# Shaping a minibinder against thioredoxin

How can a small protein grip a surface built partly from glycine, alanine and proline, which offer no polar side chains to pair with? This site on thioredoxin from Pseudomonadota mixes such residues with larger nonpolar groups and flexible polar ones, spread over loops, a strand and helices. A binder has to fit against the nonpolar atoms without leaving buried polar groups short of hydrogen bonds.

Target sequence: MSGKKLTCFKCGQINRVPYDKLGAGPKCGTCGTGLMSGKVAEVDLATFEKAVRNDDVPLVVDFWAPWCGPCRQMAPQYQAAAQDFKGAVRLVKLNTEAHRNAGSKYRIRGIPTMAAFTNGKERARQSGALPKTAIVKWIKASV

Starting binder, 63 residues: QMDYFYRYDPGLTSSERVRLIAADMKRARKYVTDAEWVDWVASTYASLDEEERRQFLRLLAEQ

All structures described here, and all gains, losses and ties, are computational estimates rather than measurements. Each trial edits the binder, beginning from the best design so far, and is compared with that design.

## Trial 1: Y to K at position 6, L to W at position 12

In the binder's opening loop, Y6 rests against target G110 and G128, while L12 grazes target R109. Is the variant with K6 and W12 a stronger binder or a weaker one?

Prediction: A weaker one. It cannot be placed reliably on the target. Lysine may cover the glycines less well than a flat ring, though W12 could also be responsible.

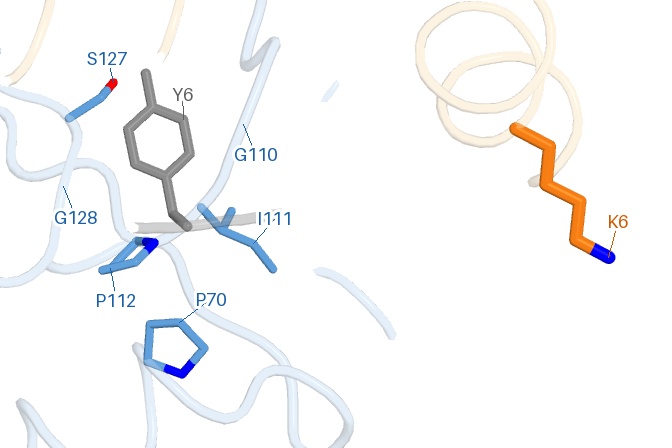
Y to K at position 6, overlaid on the earlier pose, with the old side chain gray, the new one orange and target residues, including G110 and G128, blue. Only one of the repeated predictions is pictured each time, with dashes for its possible hydrogen bonds; the description keeps to bonds found in a majority of the models.

## Trial 2: M to V at position 2, Y to I at position 4

Binder loop residues M2 and Y4 both contact target L130 and P131, with M2 also reaching Q77 and Y4 reaching A129. Do V2 and I4 raise binding?

Prediction: They don't; they lower it. No dependable bound arrangement emerges. These shorter, branched side chains may fall short of the nonpolar patch.

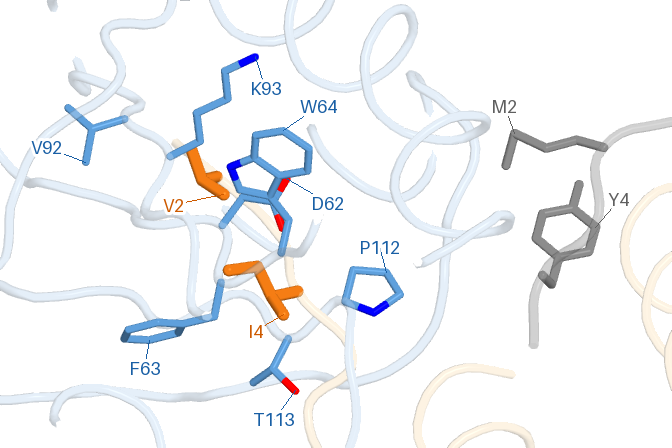
M to V at position 2 and Y to I at position 4, overlaid on the earlier pose, with target W64, K93 and P112.

## Trial 3: D to E at position 24, Y to M at position 31

On the binder's first helix, D24 makes a backbone hydrogen bond to target Q126 and leans on S127. Binder Y31 lies against target A134, K137, W138 and A141. Do E24 and M31 improve recognition?

Prediction: No, recognition worsens. The new contacts are uncertain. Either the longer acid or the missing ring could disturb how the helix sits.

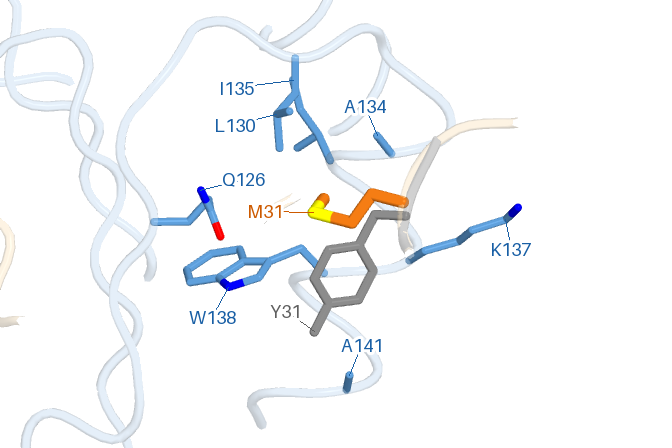
Y to M at position 31, overlaid on the earlier pose, with target A134, K137, W138 and A141.

## Trial 4: L to A at position 12, R to P at position 27

The binder's L12 brushes target R109, and R27, in its first helix, brushes target Q126. Do A12 and P27 make the binder less effective?

Prediction: Yes, less effective. Its placement is unresolved. Little direct contact is at stake, so proline's disruption of helical hydrogen bonding is a plausible cause.

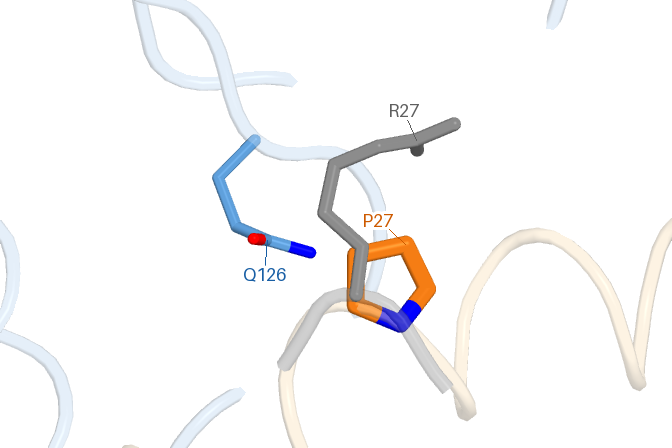
R to P at position 27, with target Q126.

## Trial 5: D to L at position 3, A to Q at position 28

Binder loop residue D3 forms a backbone hydrogen bond to target Q73, and first-helix A28 lightly touches target Q126 and L130. How does the variant with L3 and Q28 rank against the best design so far?

Prediction: Below it. With no trustworthy pose, contacts cannot explain why, although glutamine may need more room than alanine leaves.

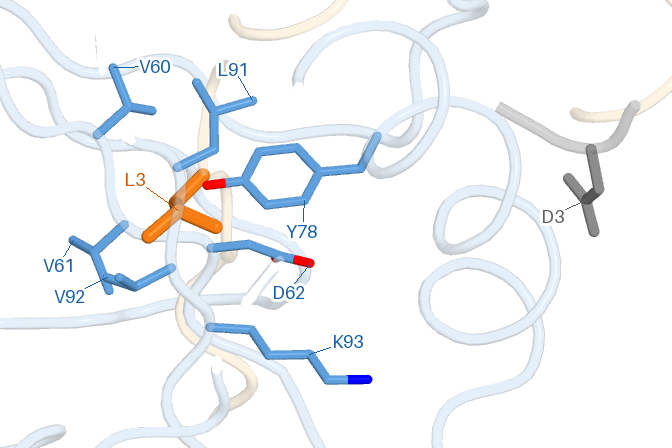
D to L at position 3, overlaid on the earlier pose, with target D62, Y78 and K93.

## Trial 6: A to V at position 28, Y to A at position 31

Binder A28 just reaches target Q126 and L130, while Y31 covers the target helix around W138. With V28 and A31, would binding suffer?

Prediction: Yes, it would. The complex is poorly defined. Alanine presumably gives up the ring's broad contact, and valine is less suited to a helix than alanine.

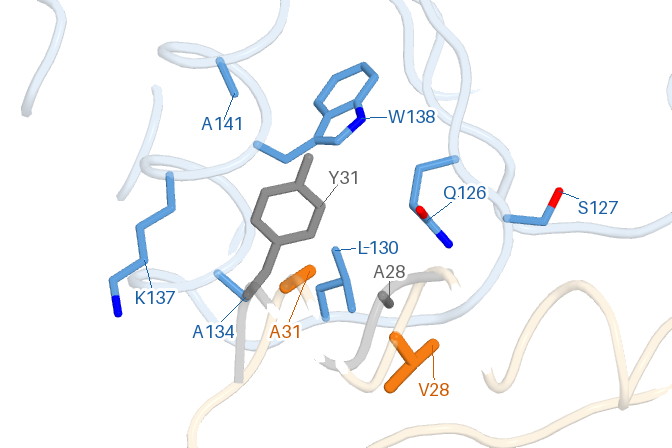
A to V at position 28 and Y to A at position 31, overlaid on the earlier pose, with target L130 and W138.

## Trial 7: D to P at position 3, A to L at position 28

Binder D3 has its backbone hydrogen bond to target Q73, and A28 skims target Q126 and L130. Do P3 and L28 give a stronger binder or a weaker one?

Prediction: A weaker one, so the starting design stays. There is no reliable pose. Three larger residues at position 28 now accompany losses, which suggests crowding, though none is tested alone.

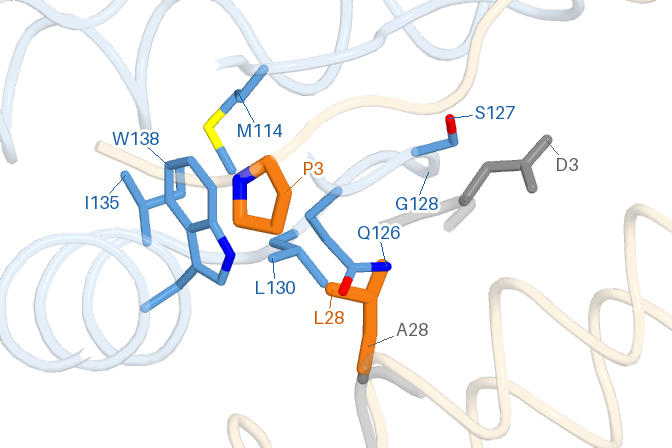
D to P at position 3 and A to L at position 28, overlaid on the earlier pose, with target Q126, L130 and W138.

## Trial 8: M to F at position 2, R to A at position 27

Binder M2 lies on target Q77, L130 and P131, and R27 has marginal contact with target Q126. Do F2 and A27 raise binding?

Prediction: They do, by a large margin, and both are carried forward. F2 settles on a different patch, target P70 and Q73, while A27 still only grazes Q126. The rigid ring may suit that patch, and alanine may steady the helix, but their contributions cannot be separated.

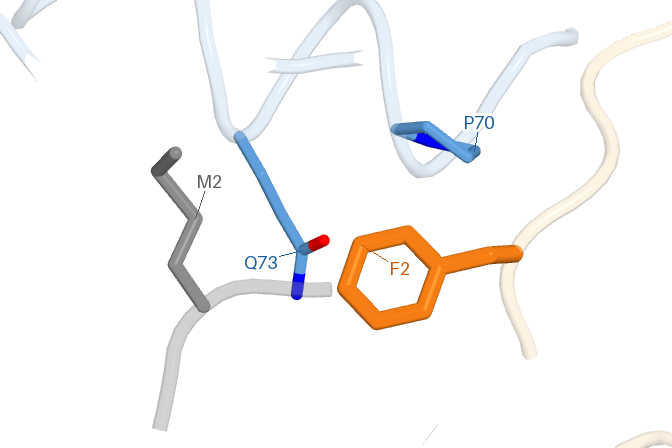
M to F at position 2, with the old binder overlaid on the new pose beside target P70 and Q73.

## Trial 9: V to L at position 32, W to M at position 40

Binder loop residue V32 skims target L130, P131 and A134, and W40, on the second helix, presses against L130. Do L32 and M40 improve recognition?

Prediction: Yes, recognition improves, and both are kept. L32 packs against target P131, while M40 only brushes A129 and L130. Leucine's extra reach may help, or removing the bulky tryptophan may let neighbouring residues settle.

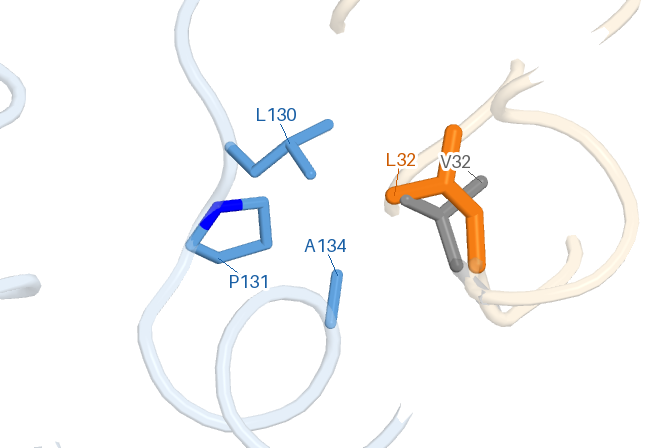
V to L at position 32, with target L130, P131 and A134.

## Trial 10: D to M at position 3, R to Y at position 7

In the binder's opening loop, D3 now grazes target P70, and R7 rests on target W67. Do M3 and Y7 make the binder less effective?

Prediction: No, more effective, and this becomes the best design so far. M3 lightly touches target Q73, and Y7 target R109 and G110. Such faint contacts do not explain the gain.

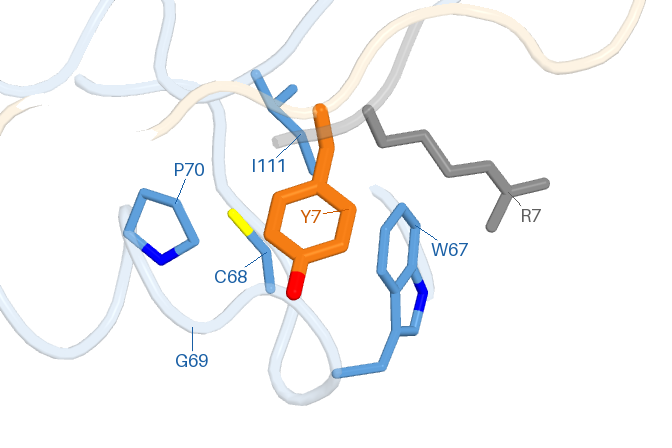
R to Y at position 7, with target W67, P70 and I111.

## Trial 11: M to R at position 3, L to Q at position 20

Binder M3 brushes target Q73, and first-helix L20 lies against target R109. How does the variant with R3 and Q20 rank against the best design so far?

Prediction: About level, and it is not adopted. R3 grazes target P70, Q73 and A129, while Q20 makes no lasting contact. Leucine's packing appears dispensable, unless R3 compensates.

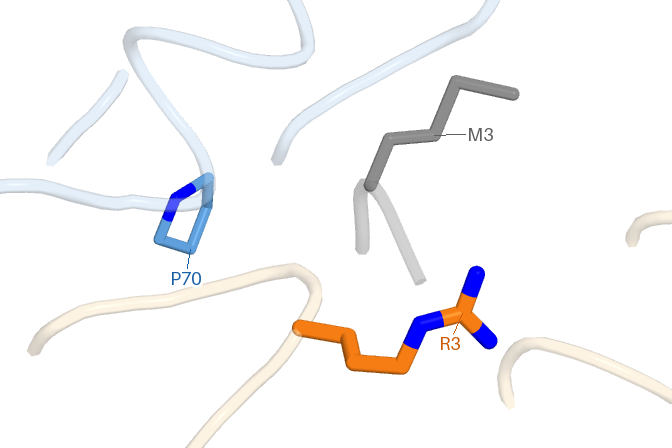
M to R at position 3, with the old binder overlaid on the new pose beside target P70.

## Trial 12: Y to F at position 7, D to N at position 9

Binder loop residues Y7 and D9 both skim target R109, and Y7 also reaches G110. With F7 and N9, would binding suffer?

Prediction: Yes, it would, even though F7 nestles against target W67, C68 and I111. N9 stays in light contact with R109. Losing the negative charge near that arginine, or the tyrosine hydroxyl, may outweigh the added packing.

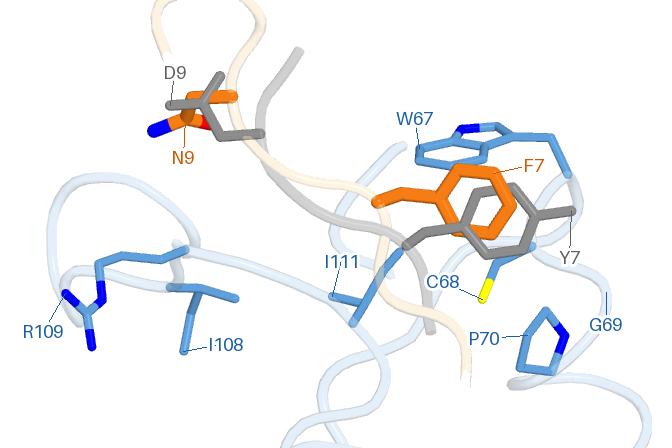
Y to F at position 7 and D to N at position 9, with target W67, C68, R109 and I111.

## Trial 13: Y to W at position 4, L to W at position 20

Binder Y4 sits on target A129, and L20 on target R109. Do two tryptophans give a stronger binder or a weaker one?

Prediction: A weaker one. W20 keeps the R109 contact, but W4 only skims target P70, P112, G128 and A129. The larger ring may seat poorly there, though W20 could share the blame.

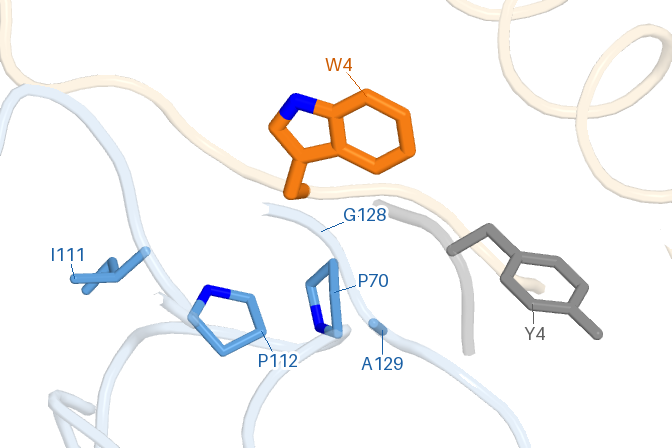
Y to W at position 4, with the old binder overlaid on the new pose beside target P70, P112 and A129.

## Trial 14: F to A at position 2, Y to N at position 8

In the binder's opening loop, F2 leans on target Q73 and Y8 covers target G110. Do A2 and N8 raise binding?

Prediction: They don't; they lower it. A2 just reaches target P70, and N8 has no stable contact. Binder D9 gains a salt bridge to target R109, while L20 loses its packing there. The charge pair probably cannot repay the lost nonpolar contact.

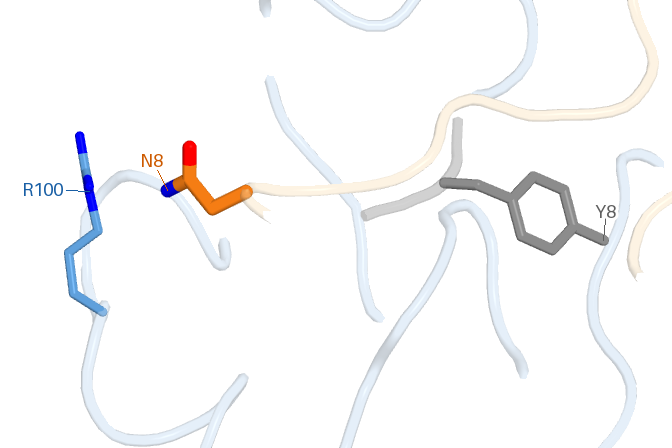
Y to N at position 8, with the old binder overlaid on the new pose and target R100 drawn.

## Trial 15: D to Q at position 9, Y to Q at position 31

Binder D9 grazes target R109, and Y31 spans target A134, K137, W138 and A141. Do two glutamines improve recognition?

Prediction: No, recognition worsens sharply. Q9 packs against R109, and Q31 retains A134, K137 and W138 but loses A141. A flexible amide is probably a poor substitute for a ring on this largely nonpolar patch, and the lost charge at position 9 may add to the cost.

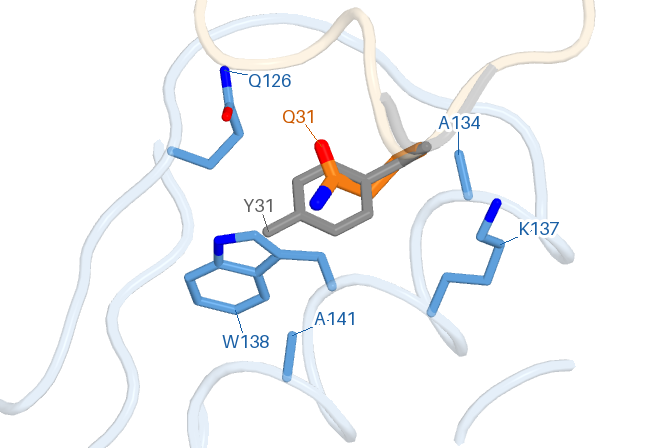
Y to Q at position 31, with target A134, K137, W138 and A141.

## Trial 16: F to P at position 2, F to R at position 5

Binder F2 rests on target Q73, and F5, in the same loop, brushes target P70. Do P2 and R5 make the binder less effective?

Prediction: Yes, less effective. P2 scarcely reaches Q73, while R5 lies against target S127 and hydrogen bonds to it. That bond competes with water and may be worth less than the two rings.

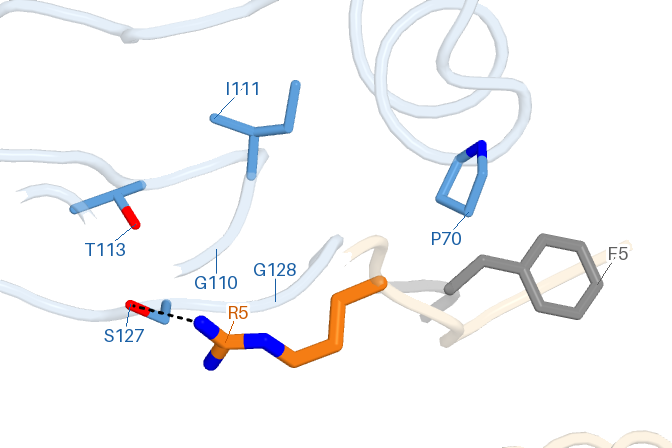
F to R at position 5, with the old binder overlaid on the new pose beside target P70 and S127.

## Trial 17: Y to F at position 7, Y to K at position 8

Binder Y7 lightly touches target R109 and G110, and Y8 lies over G110. How does the variant with F7 and K8 rank against the best design so far?

Prediction: Below it. F7 only grazes R109 and K8 finds no steady partner, although binder Y4 gains packing against target G128. Uncovering G110 may be costly, as in trial 14, but F7 also appears in two losing variants.

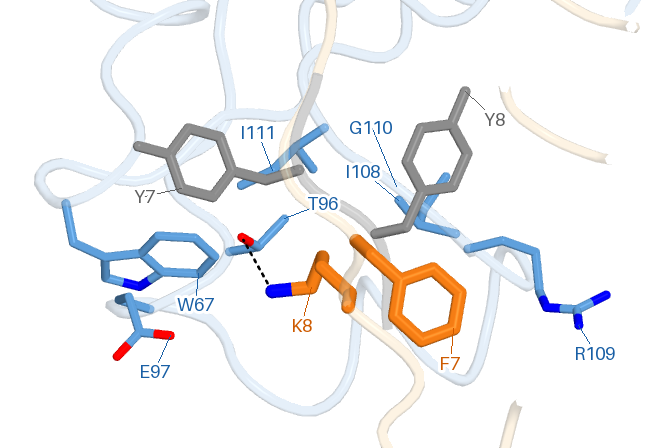
Y to F at position 7 and Y to K at position 8, with target W67, R109 and G110.

## What does this target want from a binder?

The overall best design comes from trial 10 and is predicted to bind far better than the start. It carries F2, M3, Y7, A27, L32 and M40.

Final sequence: QFMYFYYYDPGLTSSERVRLIAADMKAARKYLTDAEWVDMVASTYASLDEEERRQFLRLLAEQ

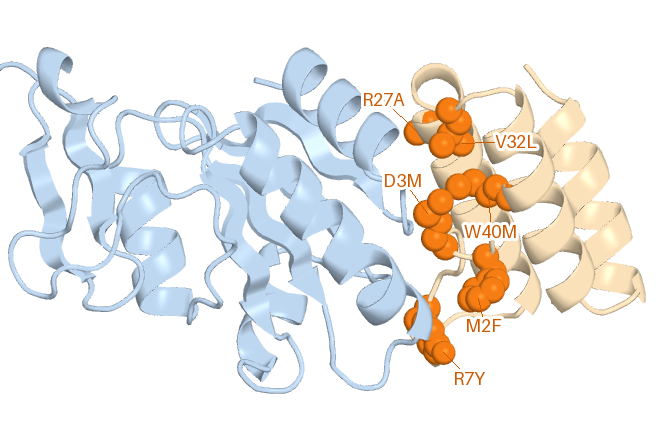
The whole final complex, with the target pale blue, the binder pale orange and side chains that differ from the start as orange spheres.

The interface is modelled with confidence. In the binder's opening loop, F2, Y4 and Y8 meet target Q73, A129 and G110 respectively. On its first helix, L20 meets target R109, D24 engages target Q126 and S127, and Y31 covers the target helix around W138. Binder L32 and E36 both rest on target P131.

Because every trial pairs two edits, preferences at single positions remain inferences. The predictions favor phenylalanine at binder position 2, tyrosine at 4, 7, 8 and 31, alanine at 27 and 28, and leucine at 32 alongside methionine at 40. They also favor keeping aspartate at 9 and 24, while positions 3 and 20 appear to tolerate some change. They disfavor proline within the first helix, extra bulk at 28, and trading interface rings for small or polar side chains, even when a new hydrogen bond or salt bridge comes with the trade.